# Designing a minibinder for a nicotinate-nucleotide adenylyltransferase

The target is a probable nicotinate-nucleotide adenylyltransferase from Lachnospiraceae.

Target sequence: MGGTFNPIHIGHLLLAENAYSAFGLDRILFIPSGCSYMKEQAGILDAKDRLYMTALAISGNPHFEVSDMEIRRPGYTYTCDTLEQLCEQNPDTEYYFLVGADSLFAMESWKNPEIIFQKATVLAAVRDDCGSGPLSGQAEYLRGKYHGNIFLIPSGNVDISSSDIRNRILEGRSIRYLVPEKVREYIEKNGLYLGRPDSSQRGGDSR

Starting binder sequence: MSKREELERLAKELVEKKGMKGYKILEAGGLIMVVFKYEEDGVLKEDFISYHSSDLSRDELLEKLIEKVKEKL

Backbone model:
């Protein structure tokens, strides 16, 4: 499971657990992104904080792991390169690539999407609003074009997003139960997502 | 001396050798991370060394991270 995880939240954990159970997987590997090709700069935390929060969030689940492999890669990170590296390092492992609905629509614009479908079975989250027609159509299109294995999995009907969490923090609203408690505590203790917490009305801030 | 204490000793040694500002150690769910703070061109920056495994005990994780830190000395 790849993602920015800015921050990781309960929606990510539910999707990963659903995929683990539905496909009888041995492990779920969480891979926080490094430098995104198309990323906006605002609101993205240091890789160290995103990695640590991911580790906090998966604590106590023995079949969840985190990897810094994309964070350590110089330059932009591409999913095709990540899957190639995983397959080289673990040639006897079968990989399933978990994506959200938006990613399934965006995958064709990624670098070498054919390699992604060659190296992994794609599991795409479907919202339980039962309006999966466009997502099913996209899956059928990609199966035909790239000859990939693609399955739709339920997302658990939780409407949680990292952007909403970041907005709540800026507005001083609670994020309790949107993220694991240890993640919430880490965000609060370190003043994350507040921009400049010391930007008071007083003069003399000579930044 | 515990393995955590050995990691702290090595982290302090690396801070002194490289002229860095300090370090901290973070632990969570099979991850152990040493974060180093340093100054470059008047700007405070951070770098880190970490190790993760869900299959290792805490002491085994500490040993693996100690080995990584020793490679930087």
């Amino acid at each position: 499971m790849g993602g920015t995880f800015n921050p990781i939240h309960i929606g990510h954990l539910l999707l990963a657990e659903n995929a683990y159970s539905a496909f009888g997987l041995d492990r779920i590997l969480f891979i926080p992104s490094g430098c995104s090709y198309m990323k906006e700069q605002a609101g993205i935390l240091d890789a160290k904080d995103r990695l640590y929060m991911t580790a906090l969030a998966i604590s106590g689940n023995p079949h969840f792991e985190v990897s810094d492999m994309e964070i350590r890669r110089p330059g932009y990170t591409y999913t095709c390169d990540t899957l190639e590296q995983l397959c080289e390092q673990n040639p006897d492992t079968e990989y399933y690539f978990l994506v959200g609905a938006d990613s399934l629509f965006a995958m064709e614009s990624w670098k070498n999407p054919e390699i992604i479908f060659q190296k992994a079975t794609v599991l795409a989250a479907v919202r339980d609003d039962c309006g999966s027609g466009p997502l099913s159509g996209q899956a059928e299109y990609l199966r035909g074009k790239y000859h990939g294995n693609i399955f739709l999995i339920p997302s658990g009907n939780v409407d949680i997003s990292s952007s909403d969490i970041r907005n709540r923090i800026l507005e001083g609203r609670s994020i309790r139960y949107l993220v694991p408690e240890k993640v919430r505590e880490y965000i609060e203790k370190n003043g994350l997502y507040l921009g400049r917490p010391d930007s008071s009305q007083r003069g003399g801030d000579s930044r | 001396m515990s393995k955590r204490e050995e990691l702290e000793r090595l982290a302090k040694e690396l801070v002194e050798k490289k002229g860095m500002k300090g370090y901290k150690i973070l632990e969570a769910g099979g991850l152990i991370m040493v974060v180093f703070k340093y100054e470059e061109d008047g700007v405070l920056k951070e770098d880190f060394i970490s190790y993760h495994s869900s299959d290792l005990s805490r002491d085994e994780l500490l040993e693996k991270l100690i080995e990584k830190v020793k490679e930087k000395l």

All structures and binding effects described here, however plausible, are computed predictions and not measurements.

## The binder's third strand

Round 1 changes the binder's serine 50 to asparagine. Ser50 hydrogen-bonds to the target's Asp68. The variant is predicted to keep its affinity. Asparagine makes the same bond, which suggests that either small polar side chain will serve, although binder Gly29 loses its backbone hydrogen bond to target Ser59. The starting design remains the parent, the best design so far, on which the next round builds.

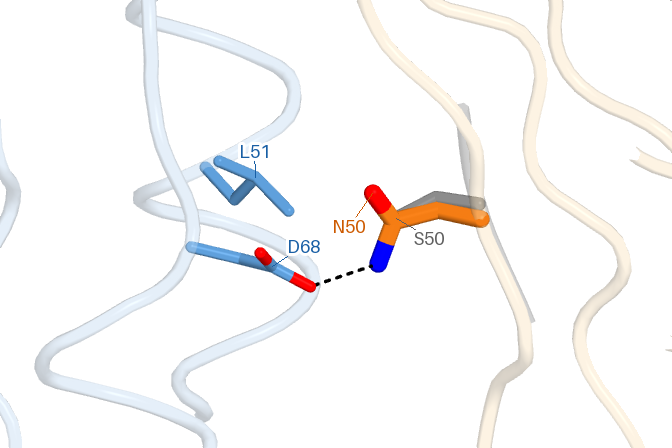
Serine 50 to asparagine near target Leu51 and Asp68, with the old side chain gray, the new one orange and target residues blue. These views use one predicted model apiece and draw its polar contacts as dashes; only those that persist from model to model count as bonds in the text.

Round 2 changes histidine 52 to serine on the same strand. His52 lies against the target's Glu65 and Val66 and hydrogen-bonds to the Val66 backbone. The computed verdict is improved binding. Serine keeps both interactions with Val66, and binder Leu31 now reaches target Leu51. A smaller donor probably lets the two surfaces settle closer together. Ser52 is carried forward.

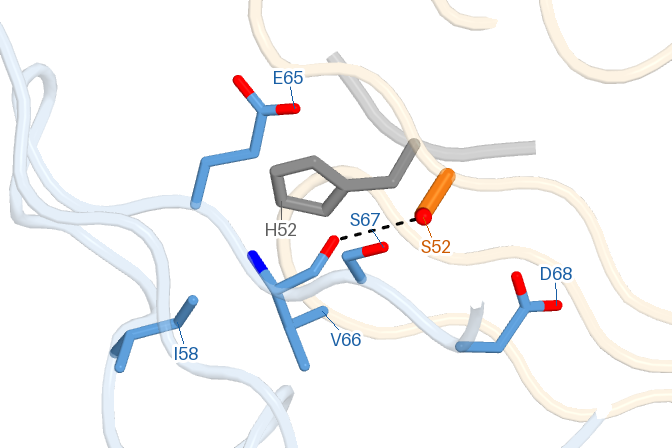
Histidine 52 to serine beside target Glu65 and Val66.

## The middle of the sheet and its neighbors

Round 3 combines leucine 31 to asparagine, lysine 37 to valine and serine 54 to aspartate. Leu31, on the second strand, rests on the target's Leu51, Tyr52 and Ala55, while Lys37 has no lasting contact. Ser54, in a loop, hydrogen-bonds to target Arg27 and Glu65. The combination is worth a look because it severely impairs predicted binding. No reliable bound arrangement emerges. A polar amide on a hydrophobic patch and an acid beside Glu65 are both plausible causes, and the parent stands.

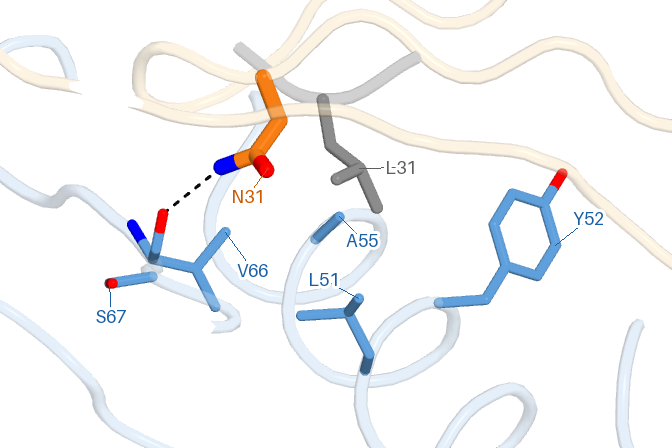
Leucine 31 to asparagine near target Leu51, Tyr52 and Ala55.

Round 4 pairs leucine 31 to phenylalanine with lysine 68 to histidine. Leu31 covers the same three target residues, and Lys68, on the binder's second helix, sits near the like-charged target Arg72. According to the prediction, the pair makes the binder better at holding the target. Phe31 keeps leucine's partners and adds target Val66, while His68 makes no persistent contact. Binder Ala28 loses touch with target Tyr52. Fuller hydrophobic coverage, relief of repulsion or both could explain the gain, and both substitutions are kept.

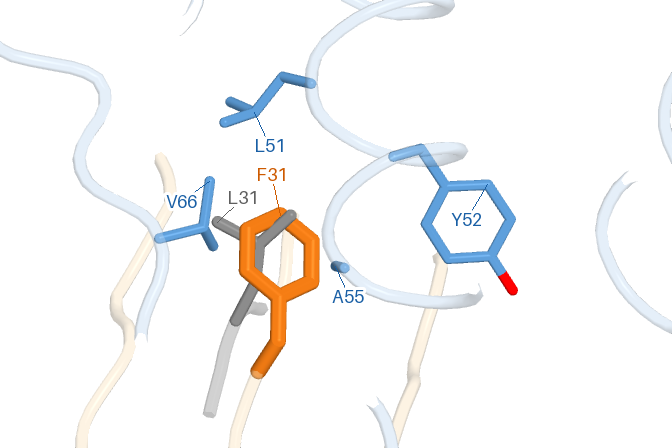
Leucine 31 to phenylalanine among target Leu51, Tyr52, Ala55 and Val66.

Round 5 changes phenylalanine 31 to leucine, phenylalanine 48 to lysine and serine 50 to lysine. Phe31 spans the patch just described, Phe48 on the third strand contacts the target's Lys48, Leu51 and Ile71, and Ser50 bonds to target Asp68. In terms of predicted binding, this is a long step backward from the parent. The complex cannot be modelled with confidence. Leucine has already been tolerated at position 31, so suspicion falls on the lysines, especially the one that replaces a hydrophobic ring with a charge next to target Lys48. None is kept.

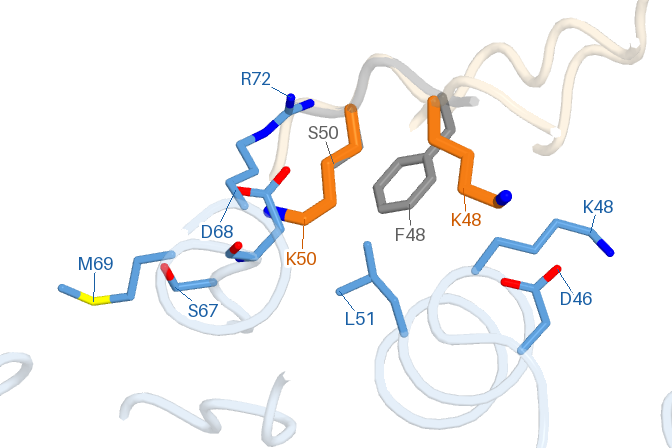
Phenylalanine 48 to lysine and serine 50 to lysine, laid onto the parent's pose near target Lys48, Leu51 and Asp68.

## The binder's loops

Round 6 changes serine 54 to lysine. Ser54 hydrogen-bonds to the target's Arg27 and Glu65 and also packs against Glu65. The result to note is that predicted binding goes up. Lys54 hydrogen-bonds to the backbone of target Ile58, Asn61 and Phe64, lies along Pro62 and Glu65, and retains a backbone bond to Glu65. Lysine's long chain ends in an ammonium group that can donate to several carbonyl oxygens at once, which likely suits this target loop. The variant becomes the parent.

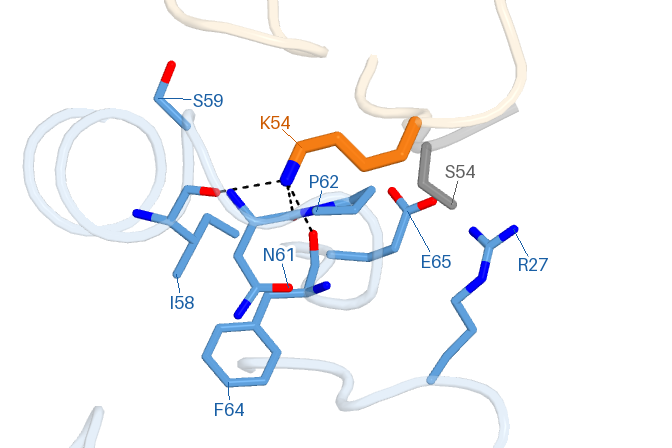
Serine 54 to lysine near target Ile58, Asn61, Pro62, Phe64 and Glu65.

Round 7 combines glycine 29 to aspartate, lysine 45 to glutamate and aspartate 55 to arginine. Gly29, in the turn between the first two strands, makes a backbone hydrogen bond to the target's Ser59, and Lys45 has no stable partner. Asp55 forms a salt bridge with target Arg27 but also lies near the acidic target Glu65. The triple variant gains affinity in the model. Asp29 rests against Ser59 and hydrogen-bonds to the backbone of target Gly60, while Glu45 stays out of contact. Arg55 gives up the salt bridge and puts a positive charge near Arg27, so its contacts offer no clear reason for a gain. All three are carried forward, with the credit unassigned.

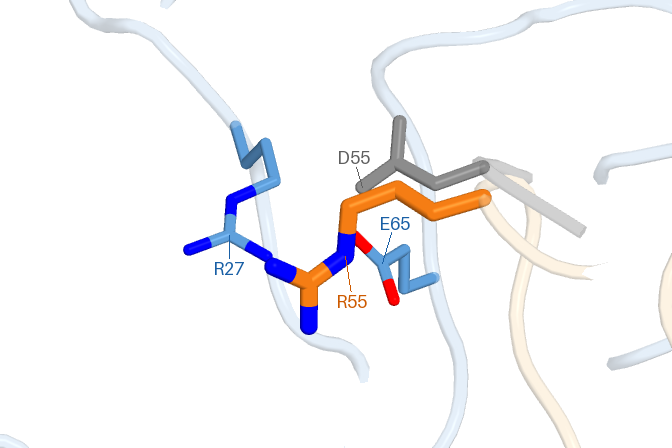
Aspartate 55 to arginine near target Arg27 and Glu65.

Round 8 changes lysine 54 to isoleucine. Lys54 holds the backbone of the target's Ile58, Asn61 and Phe64 and touches Pro62 and Glu65. The verdict from the prediction is reduced binding. Isoleucine leans on target Arg27 and Glu65, but its side chain cannot donate hydrogen bonds. This supports the idea that lysine's polar tip matters, and Lys54 stays.

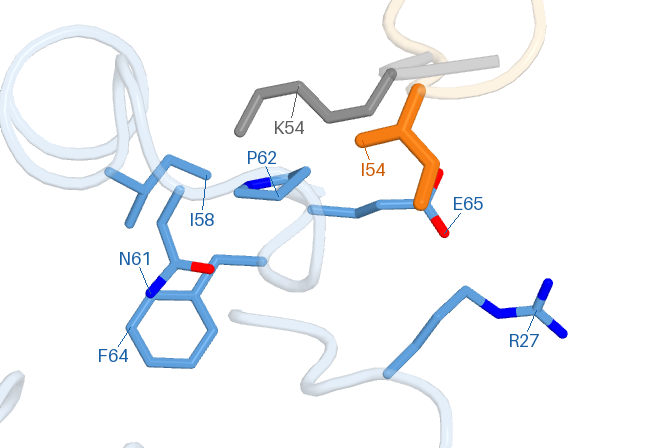
Lysine 54 to isoleucine near target Arg27, Asn61, Phe64 and Glu65.

## Across the sheet face

Round 9 pairs alanine 28 to serine with methionine 33 to tryptophan. Ala28, on the first strand, touches the target's Ala55 and Leu56, and Met33, on the second, contacts target Lys48 and Leu51. The pair deserves attention because it greatly weakens modelled binding. The binder finds no dependable placement. A rigid indole may not fit where flexible methionine does, or a hydroxyl may be unwelcome against nonpolar neighbors. Both substitutions are discarded.

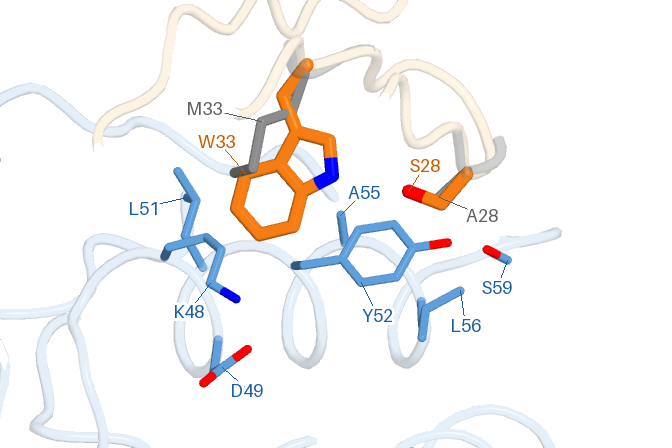
Methionine 33 to tryptophan and alanine 28 to serine, laid onto the parent's pose near target Lys48, Leu51, Ala55 and Leu56.

Round 10 changes serine 52 to tyrosine. Ser52 sits against the target's Val66 and hydrogen-bonds to its backbone. According to the prediction, tyrosine makes the binder much worse at holding the target. The ring touches target Ile58, Glu65 and Val66, and the hydrogen bond moves to the backbone of target Phe64. Meanwhile, binder Phe31 loses Val66 and binder Lys54 stops packing on Glu65. A residue can gain contacts at its neighbors' expense, and bulk here seems to hold the surfaces apart. Ser52 stays.

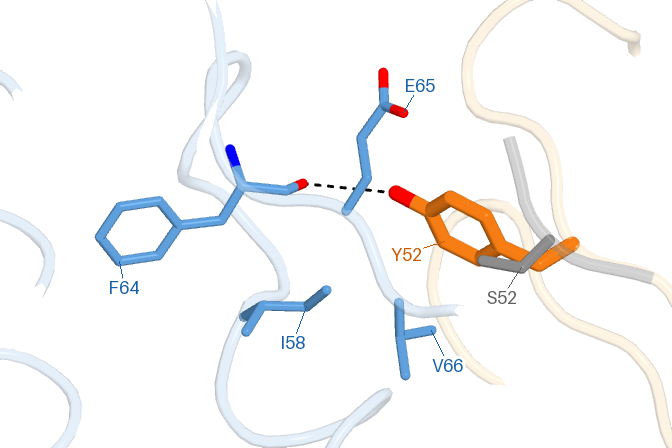
Serine 52 to tyrosine among target Ile58, Phe64, Glu65 and Val66.

Round 11 pairs phenylalanine 31 to valine with serine 52 to aspartate. Both old residues touch the target's Val66, and Phe31 also covers target Leu51, Tyr52 and Ala55. For predicted binding, this is a major setback relative to the parent. No trustworthy complex results. Valine may be too short to fill the patch, and aspartate cannot ordinarily donate a hydrogen bond as serine does. Either could be responsible, and neither is kept.

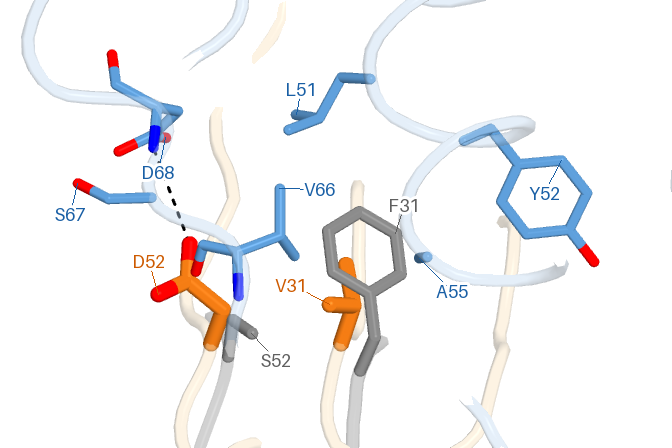
Phenylalanine 31 to valine and serine 52 to aspartate near target Leu51, Tyr52, Val66 and Asp68.

Round 12 changes aspartate 47 to glutamate on the third strand. Asp47 has no regular contact with the target. Here, predicted binding stays about where it was. Glu47 finds no partner either, although binder Glu46 now packs against target Lys48. Keeping the charge at a position outside the interface probably changes little, and the parent is retained.

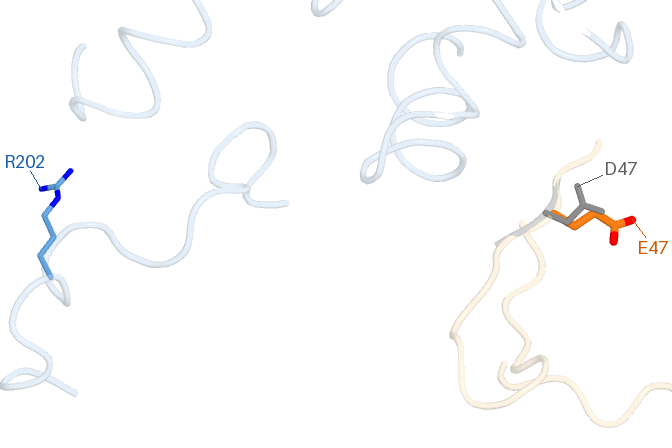
Aspartate 47 to glutamate, shown with target Arg202.

## The outer strands

Round 13 changes leucine 26 to glutamate and alanine 28 to glutamate, both on the first strand. Leu26 lies on the target's Tyr52, and Ala28 on target Ala55 and Leu56. This variant is predicted to lose affinity. Glu26 still touches Tyr52. Glu28 keeps Leu56 but leaves Ala55, and it gains a hydrogen bond to target Ser59 and a salt bridge with target Lys182. Binder Met33 shifts from target Leu51 to Tyr52. The new polar bonds apparently fail to repay the cost of placing charges on a largely nonpolar surface, so the parent stands.

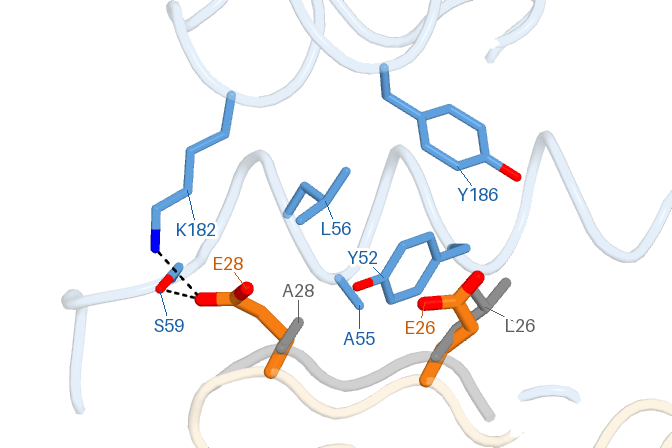
Alanine 28 to glutamate and leucine 26 to glutamate near target Tyr52, Leu56, Ser59 and Lys182.

Round 14 pairs phenylalanine 31 to asparagine with phenylalanine 48 to tyrosine. The two rings share the target's Leu51, with Phe31 extending to target Tyr52, Ala55 and Val66, and Phe48 to target Lys48 and Ile71. The modelled verdict is sharply reduced binding. As in round 3, a variant carrying Asn31 yields no convincing pose. That casts suspicion on polarity at position 31, though tyrosine's added hydroxyl may also contribute. Both phenylalanines stay.

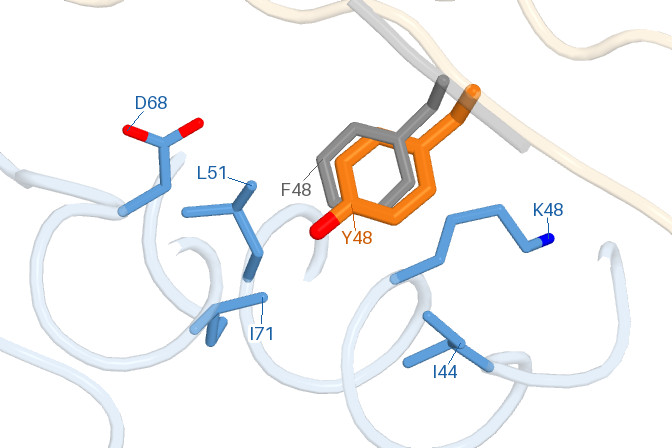
Phenylalanine 48 to tyrosine near target Lys48, Leu51, Asp68 and Ile71.

Round 15 combines serine 50 to threonine with arginine 55 to lysine. Ser50 hydrogen-bonds to the target's Asp68 and makes a backbone bond to target Arg72, while Arg55 lies near target Arg27. The pair is instructive because it scarcely moves predicted binding. Thr50 trades those bonds for contact with target Leu51, and Lys55 remains near Arg27. Among other shifts, binder Phe48 exchanges Leu51 for target Ala47, and binder Ser52 no longer packs on target Val66. Gains and losses may roughly cancel, and the parent is unchanged.

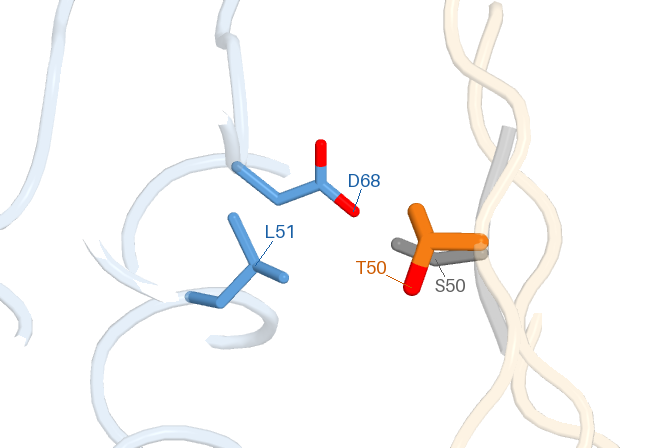
Serine 50 to threonine near target Leu51 and Asp68.

Round 16 pairs alanine 28 to valine with serine 52 to histidine. Ala28 touches the target's Ala55 and Leu56, and Ser52 bonds to the backbone of target Val66. The prediction makes this binder worse at holding the target. Val28 adds target Tyr52, and His52 keeps the bond and adds target Glu65, but binder Lys54 stops packing on Glu65, as it does in round 10. Histidine is the likelier cause given round 2, although valine is never tested alone. Neither is kept.

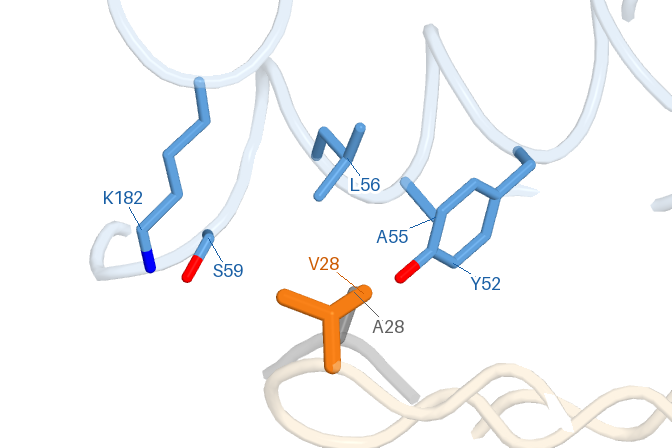
Alanine 28 to valine near target Tyr52, Ala55 and Leu56.

## What the target favors

The best design is the parent made in round 7. It carries Asp29, Phe31, Glu45, Ser52, Lys54, Arg55 and His68, and it is predicted to bind far better than the starting design, with a confidently modelled interface.

Final binder sequence: MSKREELERLAKELVEKKGMKGYKILEADGFIMVVFKYEEDGVLEEDFISYSSKRLSRDELLEKLIEHVKEKL

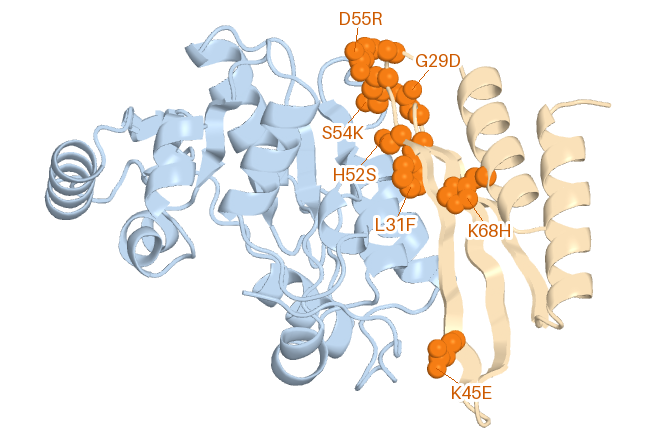
The whole final complex, with the target pale blue, the binder pale orange and the side chains that differ from the start as orange spheres.

The predictions favor a hydrophobic sheet face over the target's Leu51, Tyr52, Ala55, Leu56, Val66 and Ile71. Binder Phe31 and Phe48 form its center, supported by Leu26, Ala28 and Met33. Every variant that puts a more polar residue on this face fares worse, although each carries several substitutions.

The clearest single-position evidence lies beside that face. Binder position 52 favors a small hydrogen-bond donor for the backbone of target Val66, with serine preferred to histidine or tyrosine. Position 54 favors lysine, which reaches the backbone of target Ile58, Asn61 and Phe64. Position 50 accepts several small, neutral polar residues, and Asp29 belongs to a favorable combination without being tested alone.

The predictions argue against bulk at position 52, against losing the donor at position 54, and against trading hydrophobic coverage for charges, even when those charges find partners.